# Minibinder design against a bacterial WYL domain-containing protein

The target was a bacterial WYL domain-containing protein, and the sequence used may represent just one of its domains. The binding site lay across a group of strands and the neighboring loops, offering both nonpolar surface and polar side chains.

Target sequence: MNPAICQAIRERRILAFTYDGHPRIVEPHCYGLTRTGKEAIRCYQTGGSGVRPDATPWHLMTVSKMIGLQILEDSFSTSRPGYKRGDEHMTTIFEQL

Starting binder, a helical minibinder of 78 residues: SDAEEVAKMTPEQPLAFMEAIMERIRRRLAAQGQQQQQGQQPTEAELEREAGRRLPRTFFRLLLKRYRRQKRALAAAQ

Here is the predicted structure of the unmutated complex.
């Protein structure tokens, strides 16, 4: 459990990292453990690449696959449409919006 | 550490990461209306400085070094 990620969600900070070879700039919405015990972030991608033109910008991304994870000074104001508290893919939630 | 995170990147990833950050900055400035006037387009140097304000200092310095190295390598391969 990374407390800095929890704080970033509480403060609504933007995250940036490389994931599956693509730069990702995202709004983190929920941080927790999946059923397989992996730490993951439910996030909405607002920049970078790797999202097909007709695909959802919502991701469930595994923290251990993130390269160069940084918490930016930038913030966002509100959760994105479609977000629901109590992410069904997580068995434990460390922090959520 | 910041050095370990930057070291995990392939040669192309620092370039892509920096371009994504700078493009975000460019879009936000354009949305504010400041970019629509002639002669007020941000230079690459201005975008690099703004990226440095948004990233932790040590991470940014290492990333920028890798970014510039990759840009030089691509220019030399033309």
């Amino acid at each position: 459990m990374n407390p800095a990620i929890c704080q970033a969600i509480r403060e609504r900070r933007i995250l940036a990292f490389t994931y599956d070879g693509h730069p990702r700039i995202v709004e983190p919405h929920c941080y927790g453990l999946t059923r397989t015990g992996k730490e993951a972030i439910r996030c909405y991608q607002t920049g970078g690449s790797g999202v097909r033109p007709d695909a959802t910008p919502w991701h469930l991304m595994t923290v251990s696959k993130m390269i160069g994870l940084q918490i930016l000074e930038d913030s966002f104001s509100t959760s994105r449409p479609g977000y629901k508290r109590g992410d069904e893919h997580m068995t434990t939630i460390f922090e959520q919006l | 550490s910041d050095a370990e995170e930057v070291a995990k990147m392939t040669p192309e990833q620092p370039l892509a990461f920096m371009e994504a950050i700078m493009e975000r900055i460019r879009r936000r400035l354009a949305a504010q209306g400041q970019q629509q006037q002639q002669g007020q387009q941000p230079t690459e140097a201005e975008l690099e400085r703004e990226a440095g304000r948004r990233l932790p200092r040590t991470f940014f310095r290492l990333l920028l070094k890798r970014y510039r190295r990759q840009k030089r390598a691509l220019a030399a391969a033309q």

No experiment stands behind the structures or the effects on binding described here; all were computed.

In the starting model, the binder's second helix lay against the target's strands around Ala16, Phe17, Pro23 and Ile25. Binder Leu55, Pro56 and Phe59 covered the target loop from Gly68 to Leu72, and binder Arg24 and Arg54 formed salt bridges with target Asp74. Each mutant was made from, and compared with, the best design up to that point, called the working design.

## R24S+R27G+R54F

The mutant R24S+R27G+R54F was expected to be a much weaker binder than the starting design. It could not be placed on the target with confidence, and the swaps were dropped. Binder Arg24 in the second helix and Arg54 in the third had both paired with target Asp74, whereas Arg27 only grazed target Thr46. Losing both positive charges beside that carboxylate was a plausible cause, though glycine could also have loosened the helix.

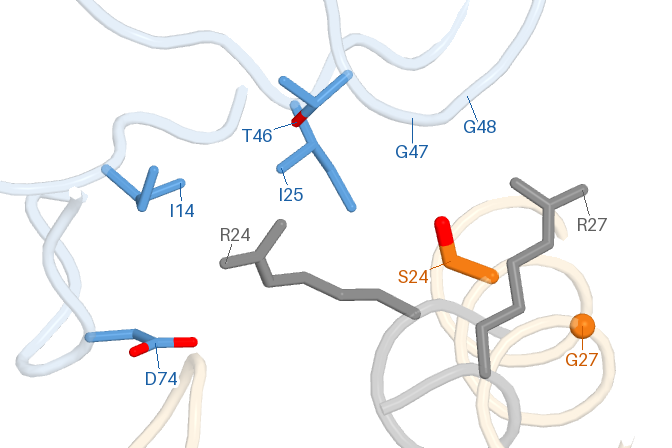
R24S and R27G near target Ile14, Ile25, Thr46 and Asp74, with old side chains in gray, new ones in orange and target residues in blue. Only one of the repeated predictions is pictured each time, with dashes for its possible hydrogen bonds; the text goes by what most predictions agree on, which may be fewer bonds.

## M9G

With M9G, predicted affinity was far lower, and the swap was not kept. Binder Met9, in the loop after the first helix, had only brushed target Thr18, Ile67 and Gly68. With glycine the binder shifted: its Glu5 lost a hydrogen bond to the Gly68 backbone and its Gln13 stopped packing against Thr18, although new contacts formed with target Ile67 and Gly21. So large an effect from so peripheral a residue suggested that methionine helped hold this end of the binder in shape.

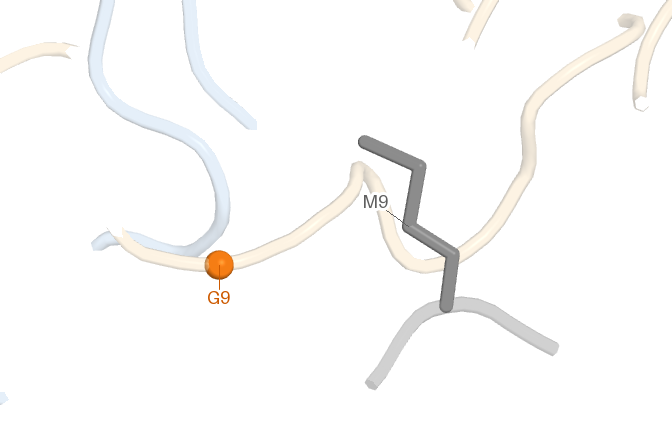
M9G, with the old binder laid onto the new pose and no target residue close enough to be drawn.

## F17I

F17I was expected to enhance affinity, and this mutant became the working design. In the binder's second helix, phenylalanine had rested on target Ala16 and Phe17; isoleucine kept the Phe17 contact and reached Pro23 instead of Ala16. Binder Ala20 moved from target Pro23 to Ile25, binder Ile21 settled on Ala16, and binder Arg28 gained a salt bridge with Asp74. The smaller hydrophobic side chain may have let the helix sit differently on the strands.

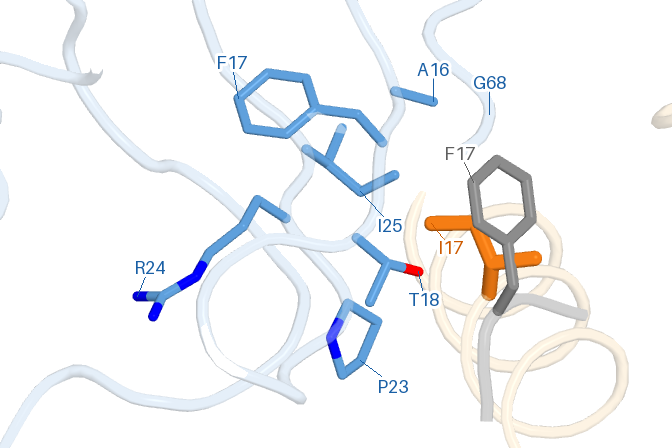
F17I beside target Ala16, Phe17, Thr18 and Pro23.

## D2H+E48L+P56S

Predicted affinity was higher for D2H+E48L+P56S, and all three swaps entered the working design. In the loop after the binder's third helix, Pro56 had packed against target Gln70, while Ser56 hydrogen-bonded to it through the backbone. Unlike proline, serine has a backbone NH available for such bonds. Binder position 2 remained at the fringe of Gln70, and position 48 had no consistent target contact. Elsewhere, binder Met9 came to rest on target Ile67 and Ala20 regained Pro23. The gain could not be assigned to any one swap.

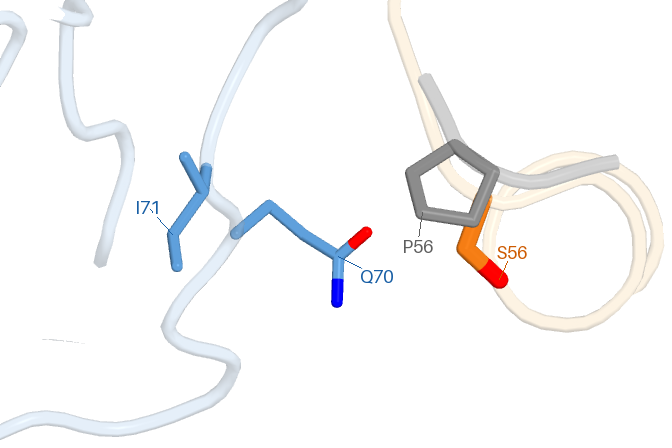
P56S next to target Gln70 and Ile71.

## E5W+I17A+A20S

Together, E5W+I17A+A20S were expected to reduce affinity sharply. No reliable pose emerged, and the working design stood. Binder Glu5, in the first helix, had hydrogen-bonded to the backbone of target Gly68, while Ile17 and Ala20 together covered target Phe17, Pro23 and Ile25. Tryptophan may have crowded the loop, alanine offered less surface for packing, and serine brought a hydroxyl to a nonpolar patch. Any of these could have contributed.

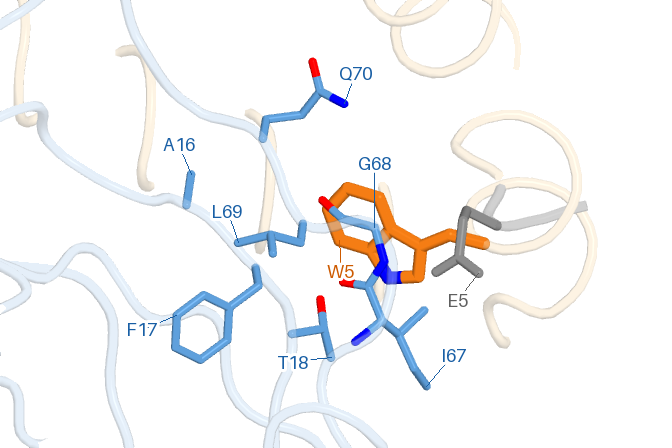
E5W near target Ile67, Gly68 and Leu69, with the mutant laid onto the earlier design's pose.

## E5Q+I17Y+I21V

E5Q+I17Y+I21V left predicted affinity about the same and was not adopted. Binder Gln5 preserved the hydrogen bond to target Gly68. Tyr17 packed against target Ala16 and Phe17 and hydrogen-bonded to the backbones of Ala16 and Gly68, while the shorter Val21 gave up Ala16 and only skimmed target Ile25. Binder Arg54 also lost its backbone hydrogen bond with target Glu73. Gains and losses may have cancelled.

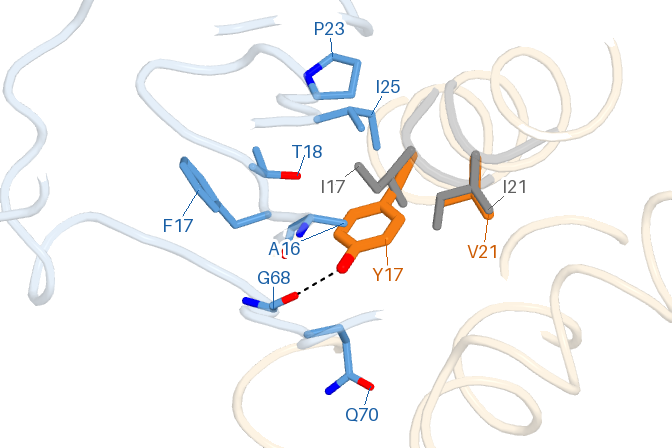
I17Y and I21V facing target Ala16, Phe17, Ile25 and Gly68.

## P14A+R24H+S56P

The mutant P14A+R24H+S56P was expected to bind about as well as the working design, which was retained. Binder His24 replaced the salt bridge to target Asp74 with a hydrogen bond and lay against Ile14 and Ile25. Restoring binder Pro56 traded the hydrogen bond to target Gln70 for packing, and position 14 made no lasting contact either way. Binder Arg28 added contacts with target Asp74 and Ser75. In this combination, neither the Arg24 salt bridge nor the Ser56 hydrogen bond appeared essential.

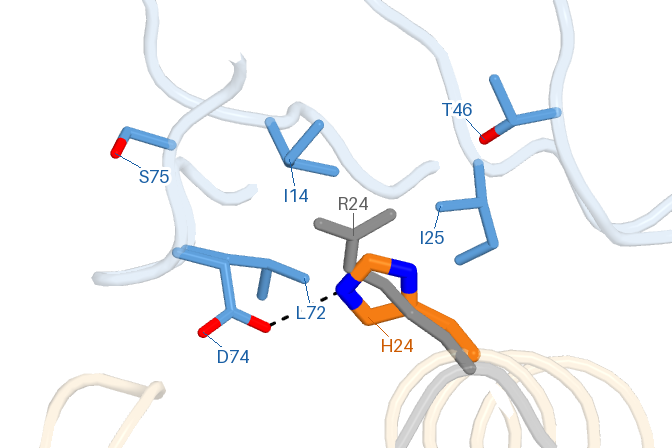
R24H among target Ile14, Ile25 and Asp74.

## I17F+R27Y+R54N

Predicted affinity hardly moved with I17F+R27Y+R54N, so these swaps were set aside. Binder Phe17 again sat on target Ala16 and Phe17, and Tyr27 had no regular target contact. Binder Asn54 could not form a salt bridge, but it kept the backbone pairing with target Glu73 and made further hydrogen bonds to Glu73 and Asp74. A neutral amide therefore seemed able to serve this acidic stretch, at least with binder Arg24 and Arg28 present.

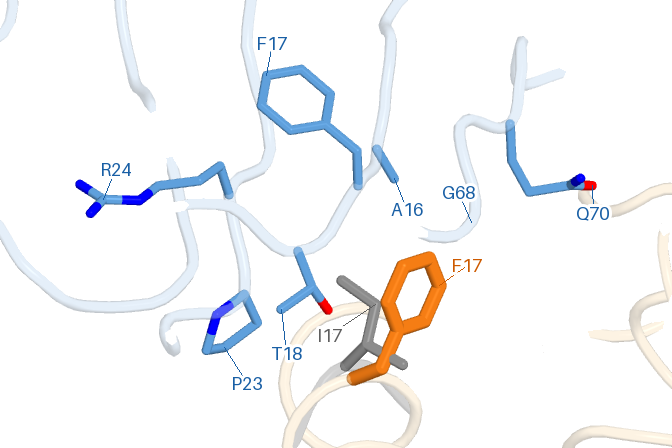
I17F against target Ala16, Phe17 and Pro23.

## A20G+R53N+L55F

A much weaker binder was expected from A20G+R53N+L55F, which gave no dependable pose and was discarded. Binder Ala20 had fitted against target Pro23 and Ile25, Leu55 had rested on target Gln70 and Leu72, and Arg53 had scarcely reached Glu73. Glycine removed a packing methyl group and favors helices less, while phenylalanine may have been the wrong shape for the space leucine filled. The mutant did not separate these possibilities.

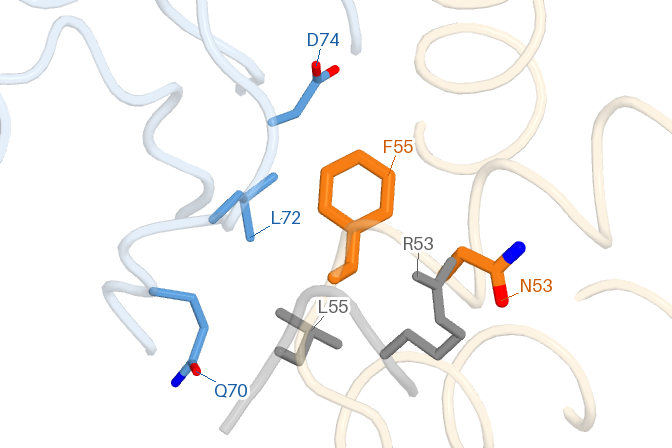
L55F and R53N near target Gln70, Leu72 and Asp74.

## E5P+A20L+R24Y

For E5P+A20L+R24Y, predicted affinity was far lower. The model found no convincing placement, and the working design was unchanged. Proline could have distorted the binder's first helix, where Glu5 had bonded to target Gly68. Leucine may have been too large where binder Ala20 met target Pro23 and Ile25, and tyrosine removed the charge that binder Arg24 had presented to Asp74. Which mattered most remained unclear.

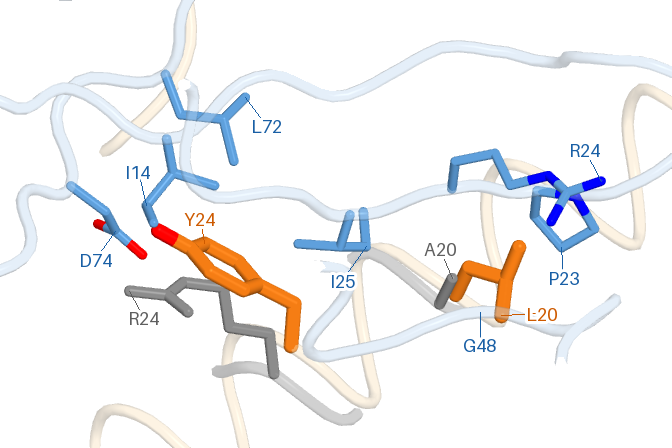
R24Y and A20L near target Ile14, Pro23, Ile25 and Asp74, with the mutant laid onto the earlier design's pose.

## P42F

P42F was expected to leave affinity essentially unchanged and was not carried forward. Neither proline nor phenylalanine at this binder loop position made steady contact with the target. Binder Arg54 lost its salt bridge to target Asp74 and Arg24 gained a hydrogen bond to the backbone of target Ser75, suggesting some freedom in how the arginines met this loop.

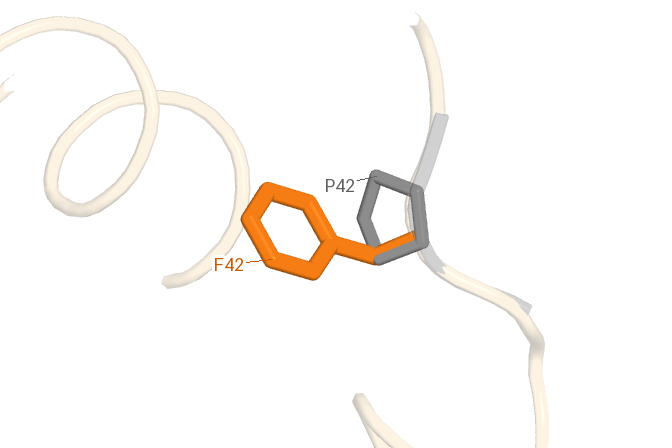
P42F, with no target residue close enough to be drawn.

## L55Q

L55Q alone was expected to reduce affinity greatly, so leucine stayed. Binder Leu55 had packed against target Gln70 and Leu72, but glutamine lay against Glu73 instead, and the binder took up a different pose. Because the two side chains are similar in size, the result pointed to leucine's nonpolar character and shape as an anchor for this loop.

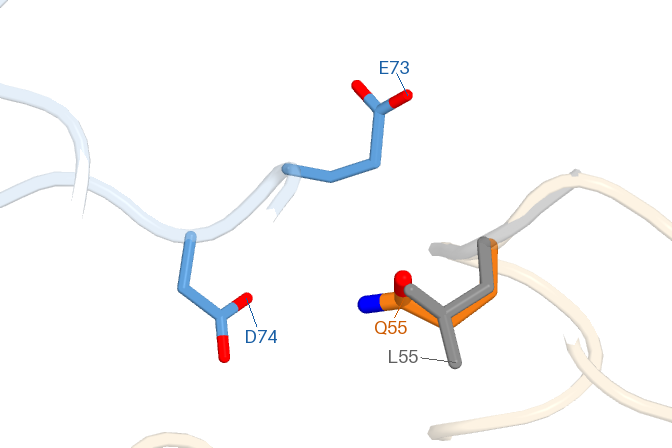
L55Q near target Glu73 and Asp74, with the old binder laid onto the new pose.

## I21V

I21V made little difference to predicted affinity and was not kept. Binder Ile21 had packed against target Ala16, whereas valine, one carbon smaller, only brushed Ala16 and Ile25. New hydrogen bonds linked binder Arg24 to target Ser75 and binder Ser56 to target Gln70. Either these compensated, or the lost packing had contributed little.

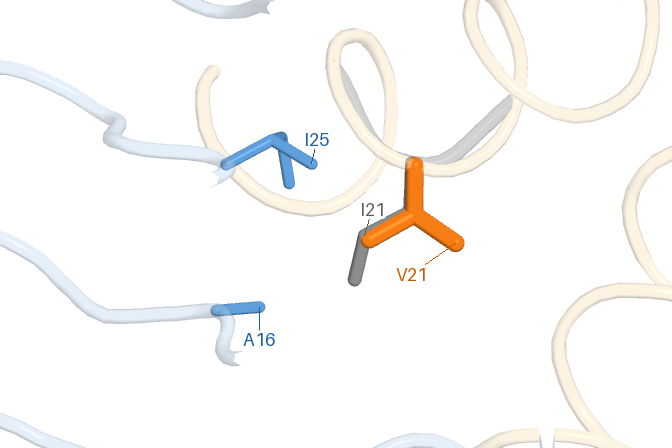
I21V beside target Ala16 and Ile25.

## E5Q

The E5Q mutant was expected to be neither a stronger nor a weaker binder, and glutamate was retained. Binder Gln5 reproduced both the packing against target Gly68 and the hydrogen bond to its backbone. This contact appeared to need no negative charge.

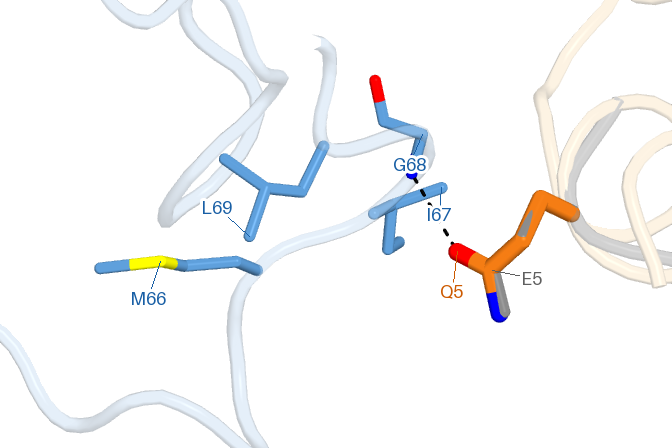
E5Q alongside target Met66, Ile67, Gly68 and Leu69.

## I17F

With I17F alone, predicted affinity was about level, and isoleucine remained. Phenylalanine kept the contact with target Phe17 and exchanged Pro23 for Ala16. Binder Lys8 gained packing against target Ile67, while binder Ala20 and Ile21 lost Ile25 and Ala16, respectively. Reversing F17I thus did not undo its earlier predicted benefit. That benefit may have depended on the rest of the binder, which had since acquired D2H+E48L+P56S; the contacts did not settle this.

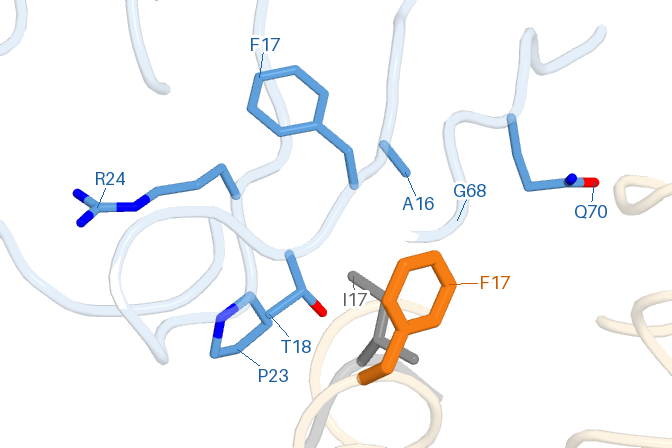
I17F near target Ala16, Phe17, Thr18 and Pro23.

## S56V

Predicted affinity was much lower with S56V, which produced no trustworthy pose and was rejected. Binder Ser56 had made a backbone hydrogen bond to target Gln70. Losing that bond was an unlikely full explanation, since proline lacked it and had been tolerated. Valine branches close to the backbone and may have strained the binder's loop or crowded Gln70.

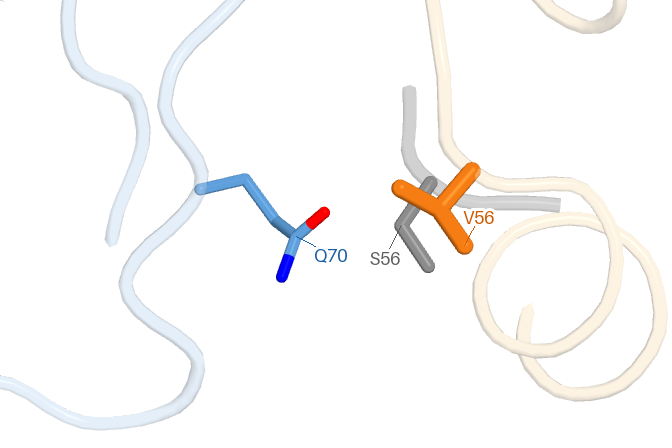
S56V next to target Gln70, with the mutant laid onto the earlier design's pose.

## The resulting design

The best design overall carried D2H+F17I+E48L+P56S. It was expected to be a stronger binder than the starting design, and its interface was modelled with confidence.

Final sequence: SHAEEVAKMTPEQPLAIMEAIMERIRRRLAAQGQQQQQGQQPTEAELLREAGRRLSRTFFRLLLKRYRRQKRALAAAQ

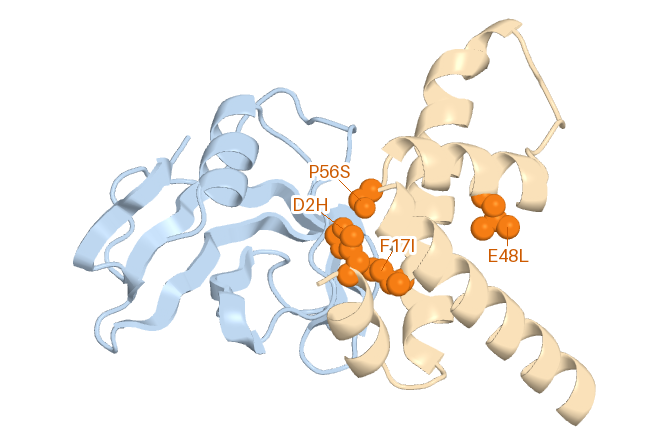
The final complex, with the target in pale blue, the binder in pale orange and side chains that differ from the start as orange spheres.

## What the predictions favored

On the target's strands, the predictions favored nonpolar packing from the binder's second helix against Ala16, Phe17, Pro23 and Ile25. Binder position 17 suited isoleucine, with aromatic rings comparable in the later background, and position 21 accepted isoleucine or valine. Alanine was the safest choice at position 20: every mutant that replaced it had far lower predicted affinity, although each also carried other swaps.

Along the target loop from Gly68 to Leu72, the predictions favored binder Leu55, serine or proline at position 56, and glutamate or glutamine at position 5, with binder Phe59 contributing packing that was never tested. Around target Asp74, they favored positive charges or hydrogen-bond donors, supplied by binder Arg24, Arg28 and Arg54. Histidine at 24 and asparagine at 54 were each tolerated in separate combined mutants.

The clearest swaps to avoid were M9G, L55Q and S56V, each expected to reduce affinity greatly on its own. Removing the arginines at 24 and 54 together, or placing tryptophan or proline at position 5, also looked risky, though that evidence came only from combined swaps.